A binder for the UPF0301 protein GA0116948_103189 faced a problem of mixed chemistry. The site combined aromatic and aliphatic side chains with acidic residues and exposed backbone, much of it on loops. Covering the greasy parts without leaving polar groups stranded called for different kinds of side chain close together.

Target sequence: MSSNLMPGTLLIADPFLKDPNFARTVVLLCEHQEEQGSFGFVINKLFEQTLSELIPDISLPNIPVYFGGPVQLDTIHFVHELPHLIEGSMQLRPGIHWGGRFDQVVTLINSGQIDPGKIKFFIGYSGWNTGQLQQELKEKSWILSEGNARLIFKEAEQDIWKVSLRNMGQDFAMMANFPIDPSLN

Starting design, a minibinder of 65 residues: MRRPRFAYRLSRRVLSRLAEEFERTVDLSDWELIGEYPIPRFPDLVGLVYRRGDVTRNVIVFRRR

Computed backbone of the complex, before any changes:
């Protein structure tokens, strides 16, 4: 059980998941510890404000921020493909890194040295208490997949959920076409 | 408690500005309130989740007293 929940795992919402906060979402798992819990970021829900509207020191407009989850909405997080430019980041998987020195991120953005397709910002995070994620997996609320840098950084947010399913083969690709209608509850 | 390690923390001033702007400019009368999330550093602020059809919206507002 625990060996399937690793940093960089994607939690893909089952088509019939009822919680409207997570319906048709994909969560990038950043940490999982069986006795202490887990957290991650929803990667496909756009937030209404941009990075410069949230962080006054950022001068470049129109950098998107995503709703990572409802926990600690006073926090900004980021994932990226730039470990050579951003010190102190943690590798989740090859090509997917989390965090690092935020002052370096500000400097790189303001000097135009960051490829915007290589970094993604989140407000808040999604958290699971001890045993909670395991129970949700037992209930089949999430489909597990390996992290995919192209999906995380290059895919348009409105397509991420269906592409994540299509990447897993034909049976899952059919699930991507299921209607959103909750009447099947 | 599992917390993200390197989180940048938004200031109260920024969050209050967002709450003031949202309350002044946005009409949610056609939306259903489906969730409320506390912001422990700033108890007078709260995250709300609204839904209209298949769309959800997450906002930060001043908590009602």

All structures and effects here were computed, by comparing predicted interfaces, and none was measured. Each round applied one or two mutations to the best design so far.

## Round 1: Phe22→Leu

Against the target, the Phe22→Leu form was predicted to perform on a par with the starting design. Phe22, in the binder's first helix, only grazed target Glu48, and leucine made no lasting contact. The ring apparently had little to offer at this edge of the interface, and the starting design stayed in place.

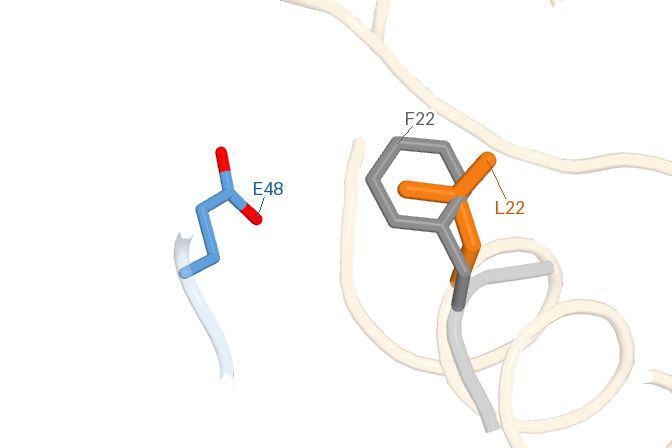
Phe22→Leu near target Glu48, with the old side chain gray, the new one orange and target residues blue. Only one of the repeated predictions is pictured each time, with dashes for its possible hydrogen bonds; only those that persist from model to model count as bonds in the text.

## Round 2: Asn58→Pro

Benchmarked against the starting design, the Asn58→Pro variant ranked higher for predicted binding. Asn58, in the binder's third strand, had rested on target Phe67, whereas proline lay against both Phe47 and Phe67. Its rigid, nonpolar ring probably suited this aromatic pair better than a polar amide did.

The wider interface shifted too. Binder Ile34, Val49 and Arg51 gained contacts with target Asn21, Phe67 and Pro20, respectively, while binder Leu18, Ile39 and Phe42 lost theirs with target Leu54, Leu73 and Asp74. Pro58 was carried forward.

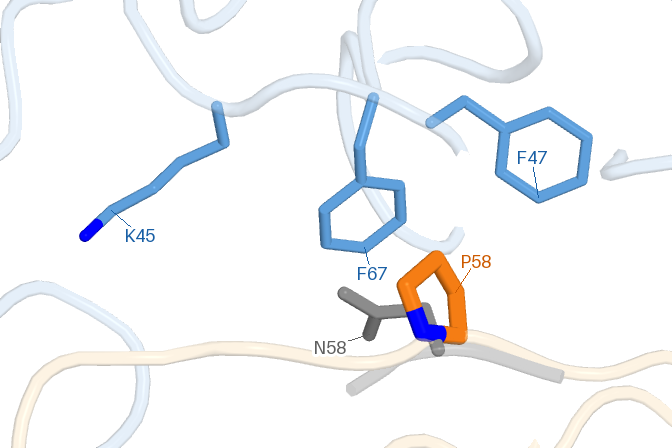
Asn58→Pro with target Lys45, Phe47 and Phe67.

## Round 3: Met1→Pro/Leu15→Thr

With Met1→Pro/Leu15→Thr, the binder's predicted hold on the target loosened. The N-terminal Met1 had touched target Gly127, and Leu15, in the first helix, had leaned on target Asp74. Neither replacement kept a steady contact. Shorter side chains may have failed to reach, and threonine is also a poorer helix former than leucine, but the cost could not be assigned to either mutation. Both were dropped.

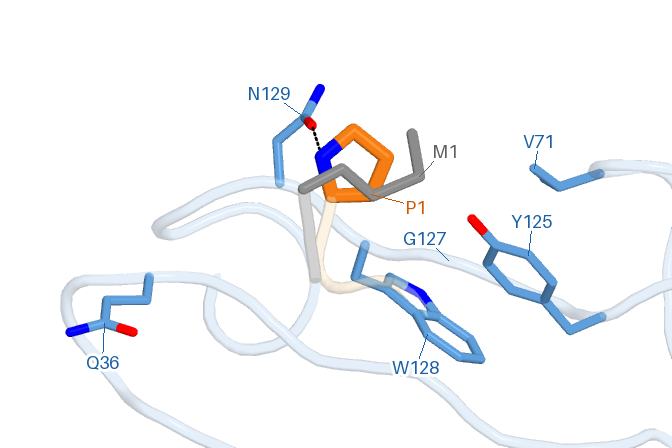
Met1→Pro with target Gln36, Val71, Tyr125, Gly127, Trp128 and Asn129.

## Round 4: Glu21→Lys

Against the target, the Glu21→Lys form was expected to perform about as well as the best design so far. Both side chains only brushed target Gln49 from the binder's first helix. Since reversing the charge made so little difference, this position probably had no important charged partner. Glu21 was retained.

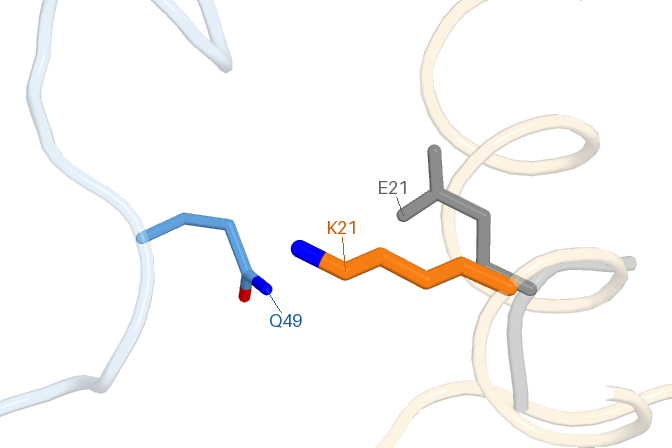
Glu21→Lys beside target Gln49.

## Round 5: Val59→Leu

Benchmarked against the best design so far, the Val59→Leu variant ranked lower for predicted binding and was set aside. Val59, in the third strand, had no steady target contact, and leucine barely reached target Glu48. Nearby, binder Asp54 lost its backbone hydrogen bond to target Lys45, and binder Thr56 and Arg57 lost packing against target Phe67 and Glu48.

A few contacts formed elsewhere without making up the difference. Beta-branched valine suits a strand, so replacing it may have disturbed how its neighbors were presented.

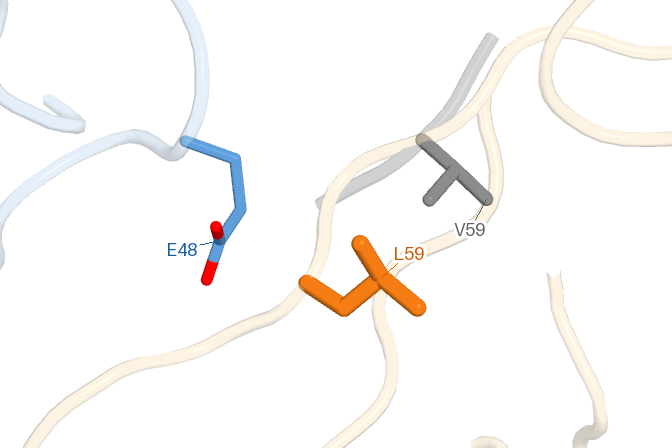
Val59→Leu near target Glu48, with the old binder laid onto the new pose.

## Round 6: Glu21→Met

With Glu21→Met, the modelled hold on the target weakened, and the mutation was discarded. Methionine gave up the faint contact with target Gln49. Binder Arg17 also lost its hydrogen bond to the backbone of target Glu53, and more distant contacts with target Met90 and Lys45 disappeared. Given that lysine had been tolerated, the position may prefer a polar side chain of either charge, although its own contacts did not explain the decline.

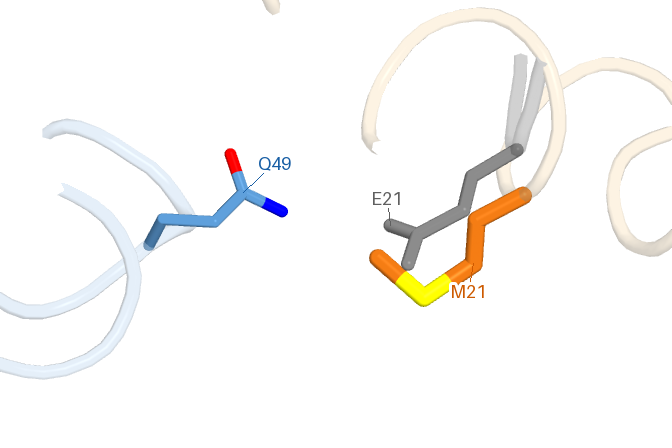
Glu21→Met beside target Gln49.

## Round 7: Phe6→Gly

Against the target, the Phe6→Gly form was predicted to do roughly as well as the best design so far. Phe6, in the binder's N-terminal loop, had packed against target Met90, Trp98 and Gly99 and made a backbone hydrogen bond to target His77. Glycine kept none of this, though binder Ala7 picked up His77. A well-connected residue thus proved dispensable in the model, perhaps because the loop could adjust. With nothing gained, Phe6 stayed.

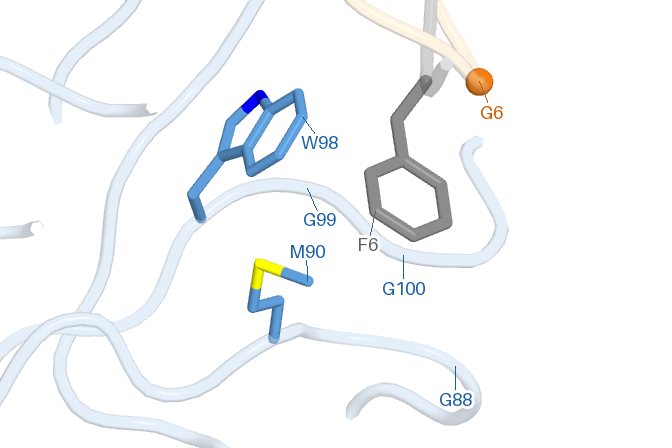
Phe6→Gly with target Gly88, Met90, Trp98, Gly99 and Gly100.

## Round 8: Met1→Leu/Arg13→His

Benchmarked against the best design so far, the Met1→Leu/Arg13→His variant ranked lower for computed binding. Leu1 extended the contact with target Gly127 to Val71 and Trp128, and added a backbone hydrogen bond to target Asn129. Position 13, in the first helix, had no steady target contact with either side chain.

Elsewhere, contacts were traded, with binder Ile34 and Arg51 leaving target Asn21 and Pro20. A busier terminus had not made a better design, and neither mutation could be blamed alone. Neither was kept.

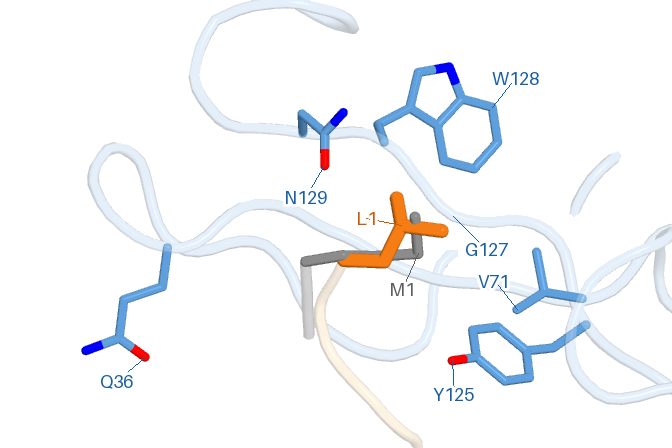
Met1→Leu with target Gln36, Val71, Tyr125, Gly127, Trp128 and Asn129.

## Round 9: Arg3→Glu/Val14→Thr

With Arg3→Glu/Val14→Thr, the predicted hold was essentially unchanged. In the N-terminal loop, Arg3 had skimmed target Phe39, Gln72 and Tyr125, whereas glutamate formed a hydrogen bond to Gln72. In the first helix, threonine kept valine's packing on target Leu54 and bonded to its backbone, but lost target Pro56. New hydrogen bonds often yield little, because polar groups must shed water to form them. The pair was not adopted.

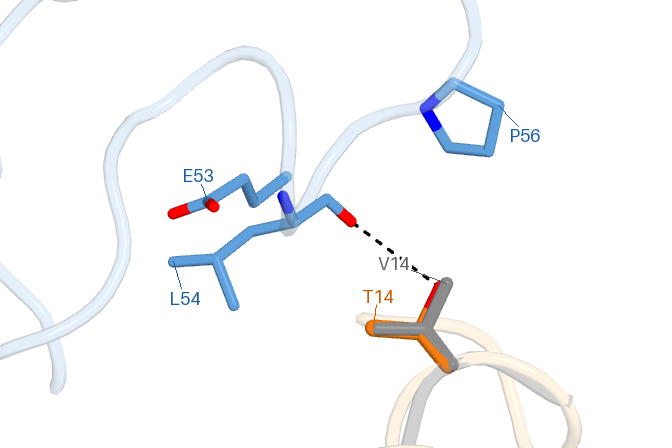
Val14→Thr with target Glu53, Leu54 and Pro56.

## Round 10: Phe6→Tyr

Against the target, the Phe6→Tyr form performed on a par with the best design so far in the prediction. Tyrosine exchanged phenylalanine's contacts, including its packing on target Met90, Trp98 and Gly99, for a hydrogen bond to the backbone of target Gly88. Together with the glycine result, this suggested a permissive position. Phe6 again remained.

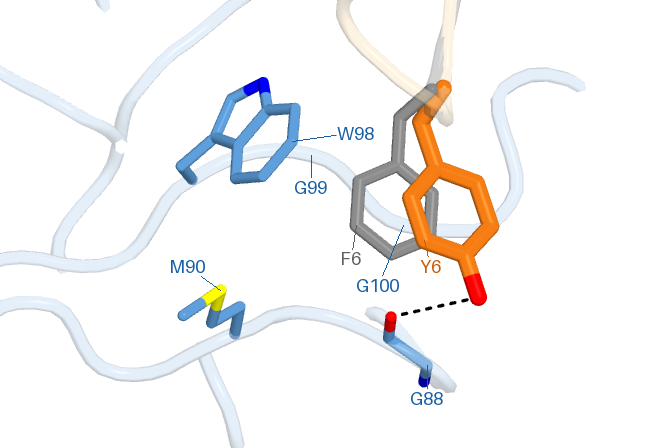
Phe6→Tyr with target Gly88, Met90, Trp98, Gly99 and Gly100.

## Round 11: Arg5→Glu

Benchmarked against the best design so far, the Arg5→Glu variant ranked about equally for predicted binding. Arg5, in the N-terminal loop, had formed a salt bridge with target Glu31 and touched target Met90. Glutamate lost both and only grazed target Trp98. The salt bridge was probably worth little, as is common for charge pairs open to water. Arg5 was left in place.

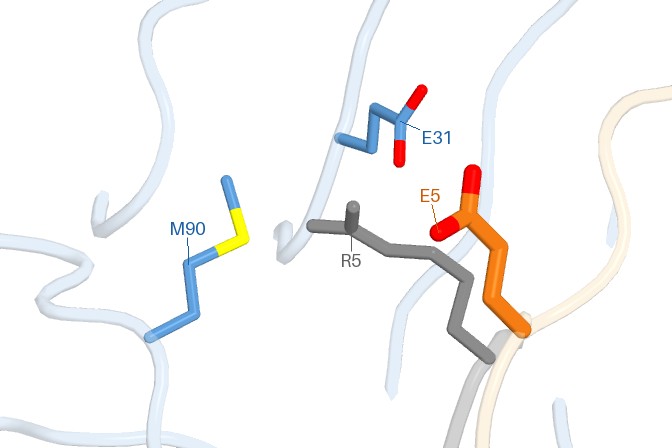
Arg5→Glu with target Glu31 and Met90.

## Round 12: Arg17→Tyr

With Arg17→Tyr, the computed hold on the target stayed much the same. Arg17 had reached from the first helix to the backbone of target Glu53, while tyrosine found no steady partner. Binder Leu18 and Asp54 gained packing on target Leu54 and Ile180, which may have offset the missing hydrogen bond. Tyrosine was not carried forward.

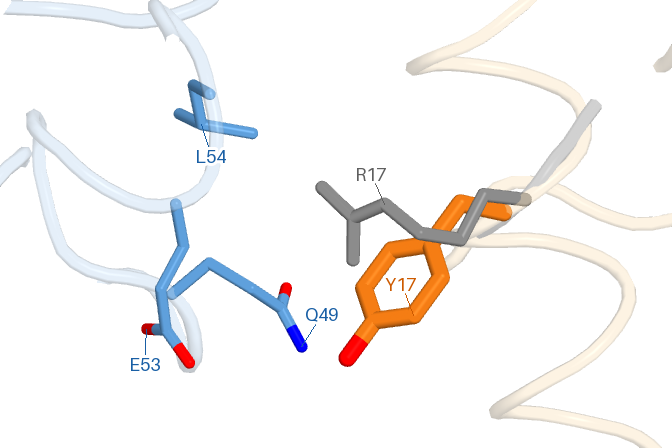
Arg17→Tyr with target Gln49, Glu53 and Leu54.

## Round 13: Leu15→Phe

Against the target, the Leu15→Phe form was predicted to perform far worse than the best design so far. Phenylalanine kept leucine's contact with target Asp74 and added target Leu73. Binder Arg9 gained a salt bridge to Asp74, while binder Thr56 lost target Phe67.

These changes did not account for so large a drop. The bulky ring may have fitted poorly between the helix and the target's loop. Leu15 was kept, as both variants that replaced it had fared worse, though the threonine one carried a second mutation.

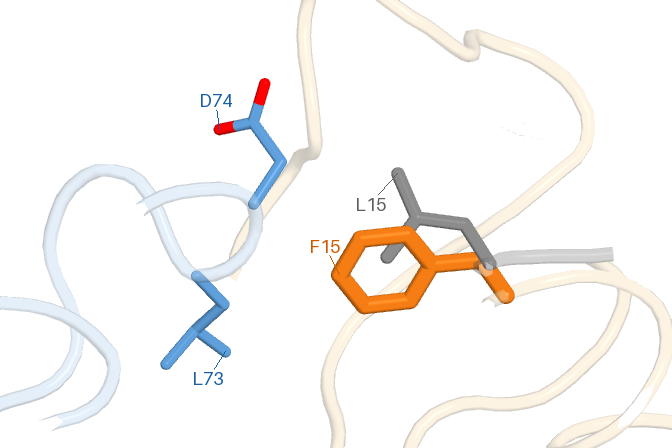
Leu15→Phe with target Leu73 and Asp74.

## Round 14: Arg3→Lys

Benchmarked against the best design so far, the Arg3→Lys variant ranked about level for modelled binding. Like arginine, lysine made only glancing contact with target Phe39, Gln72 and Tyr125. Exchanging one long, positive side chain for another preserved the local chemistry, and the mutation was not taken up.

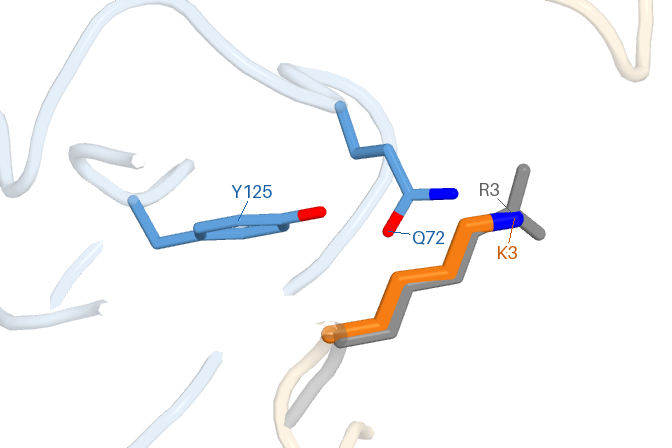
Arg3→Lys with target Gln72 and Tyr125.

## Round 15: Pro4→Leu/Phe6→Gly

With Pro4→Leu/Phe6→Gly, the predicted hold hardly changed. Pro4 had sat against target Phe39, His77 and Tyr125, but leucine made no steady contact here. Gly6 lost phenylalanine's interactions and merely brushed target Phe78, Gly100 and Phe102. Binder Arg5 and Ala7 gained target Trp98 and His77, so the more flexible loop may have settled into a different but comparable arrangement. The pair was not retained.

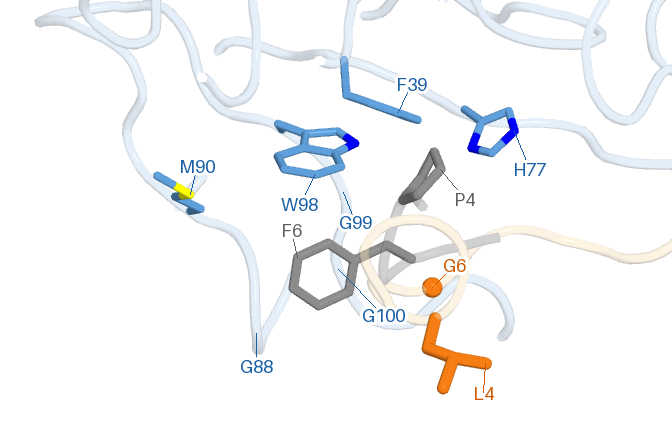
Pro4→Leu/Phe6→Gly with target Phe39, His77, Gly88, Met90, Trp98, Gly99 and Gly100.

## Round 16: Arg3→Glu/Pro4→Leu

Against the target, the Arg3→Glu/Pro4→Leu form was predicted to outperform the best design so far. Leu4 kept proline's contacts with target Phe39, His77 and Tyr125 and also reached target Phe41, while Glu3 only grazed target Gln72. Binder Arg2 gained a backbone hydrogen bond to Tyr125, and binder Arg5 packed on target Trp98.

Leucine plausibly filled this aromatic patch more fully than proline. However, neither mutation had been tested alone, and each had appeared in a pair that brought no gain. The credit belonged to the combination, and both were carried forward.

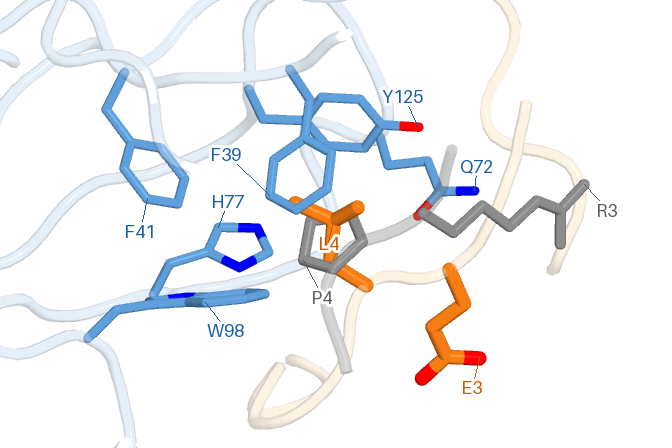
Arg3→Glu/Pro4→Leu with target Phe39, Phe41, Gln72, His77, Trp98 and Tyr125.

## Round 17: Glu21→Lys

Benchmarked against the new best design, the Glu21→Lys variant ranked about equally for predicted binding. Lysine, like glutamate, barely reached target Gln49, and binder Arg51 lost its contacts with target Leu184 at no evident cost. The sign of the charge again seemed unimportant, and Glu21 stayed.

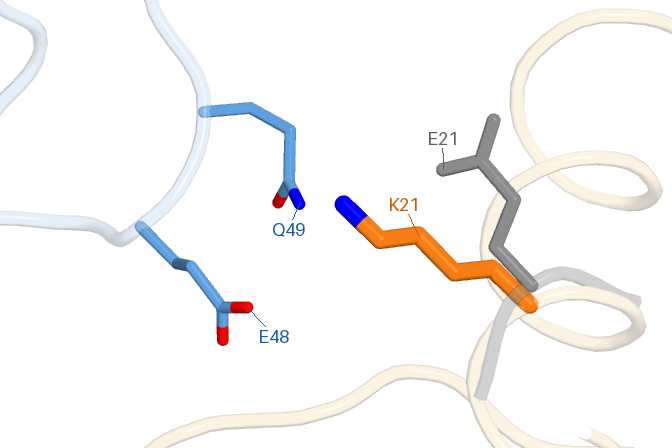
Glu21→Lys with target Glu48 and Gln49.

## What the predictions favored

The best design overall carried Arg3→Glu/Pro4→Leu/Asn58→Pro. It ranked far above the start for predicted binding, and its interface was modelled with confidence.

Final sequence: MRELRFAYRLSRRVLSRLAEEFERTVDLSDWELIGEYPIPRFPDLVGLVYRRGDVTRPVIVFRRR

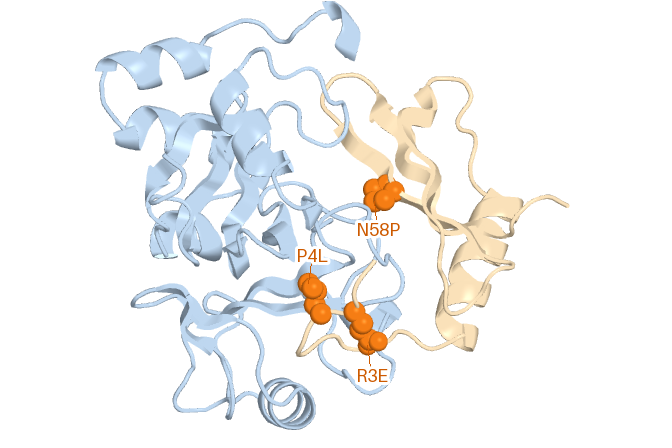
The whole final complex, with the target pale blue, the binder pale orange and the side chains that differ from the start as orange spheres.

The predictions favored nonpolar side chains on two aromatic patches of the target. Proline at binder position 58 covered target Phe47 and Phe67, and leucine at position 4, accompanied by Glu3 with Phe6 still present, covered target Phe39, Phe41, His77 and Tyr125. Binder Tyr8 and Leu10 added hydrophobic packing and backbone hydrogen bonds to target Ile76 and Asp74, while binder Arg41 and Arg57 formed salt bridges with target Asp74 and Glu48. These four residues were never mutated, so their importance was only inferred from the models.

Binder positions 5, 6, 17 and 22 tolerated the replacements tried, and position 21 accepted either charge. The predictions argued against methionine at 21, leucine in place of Val59 and, most strongly, phenylalanine in place of Leu15. Overall, they favored well-fitted nonpolar coverage of the target's aromatic patches, and gave no consistent reward for extra contacts or hydrogen bonds elsewhere.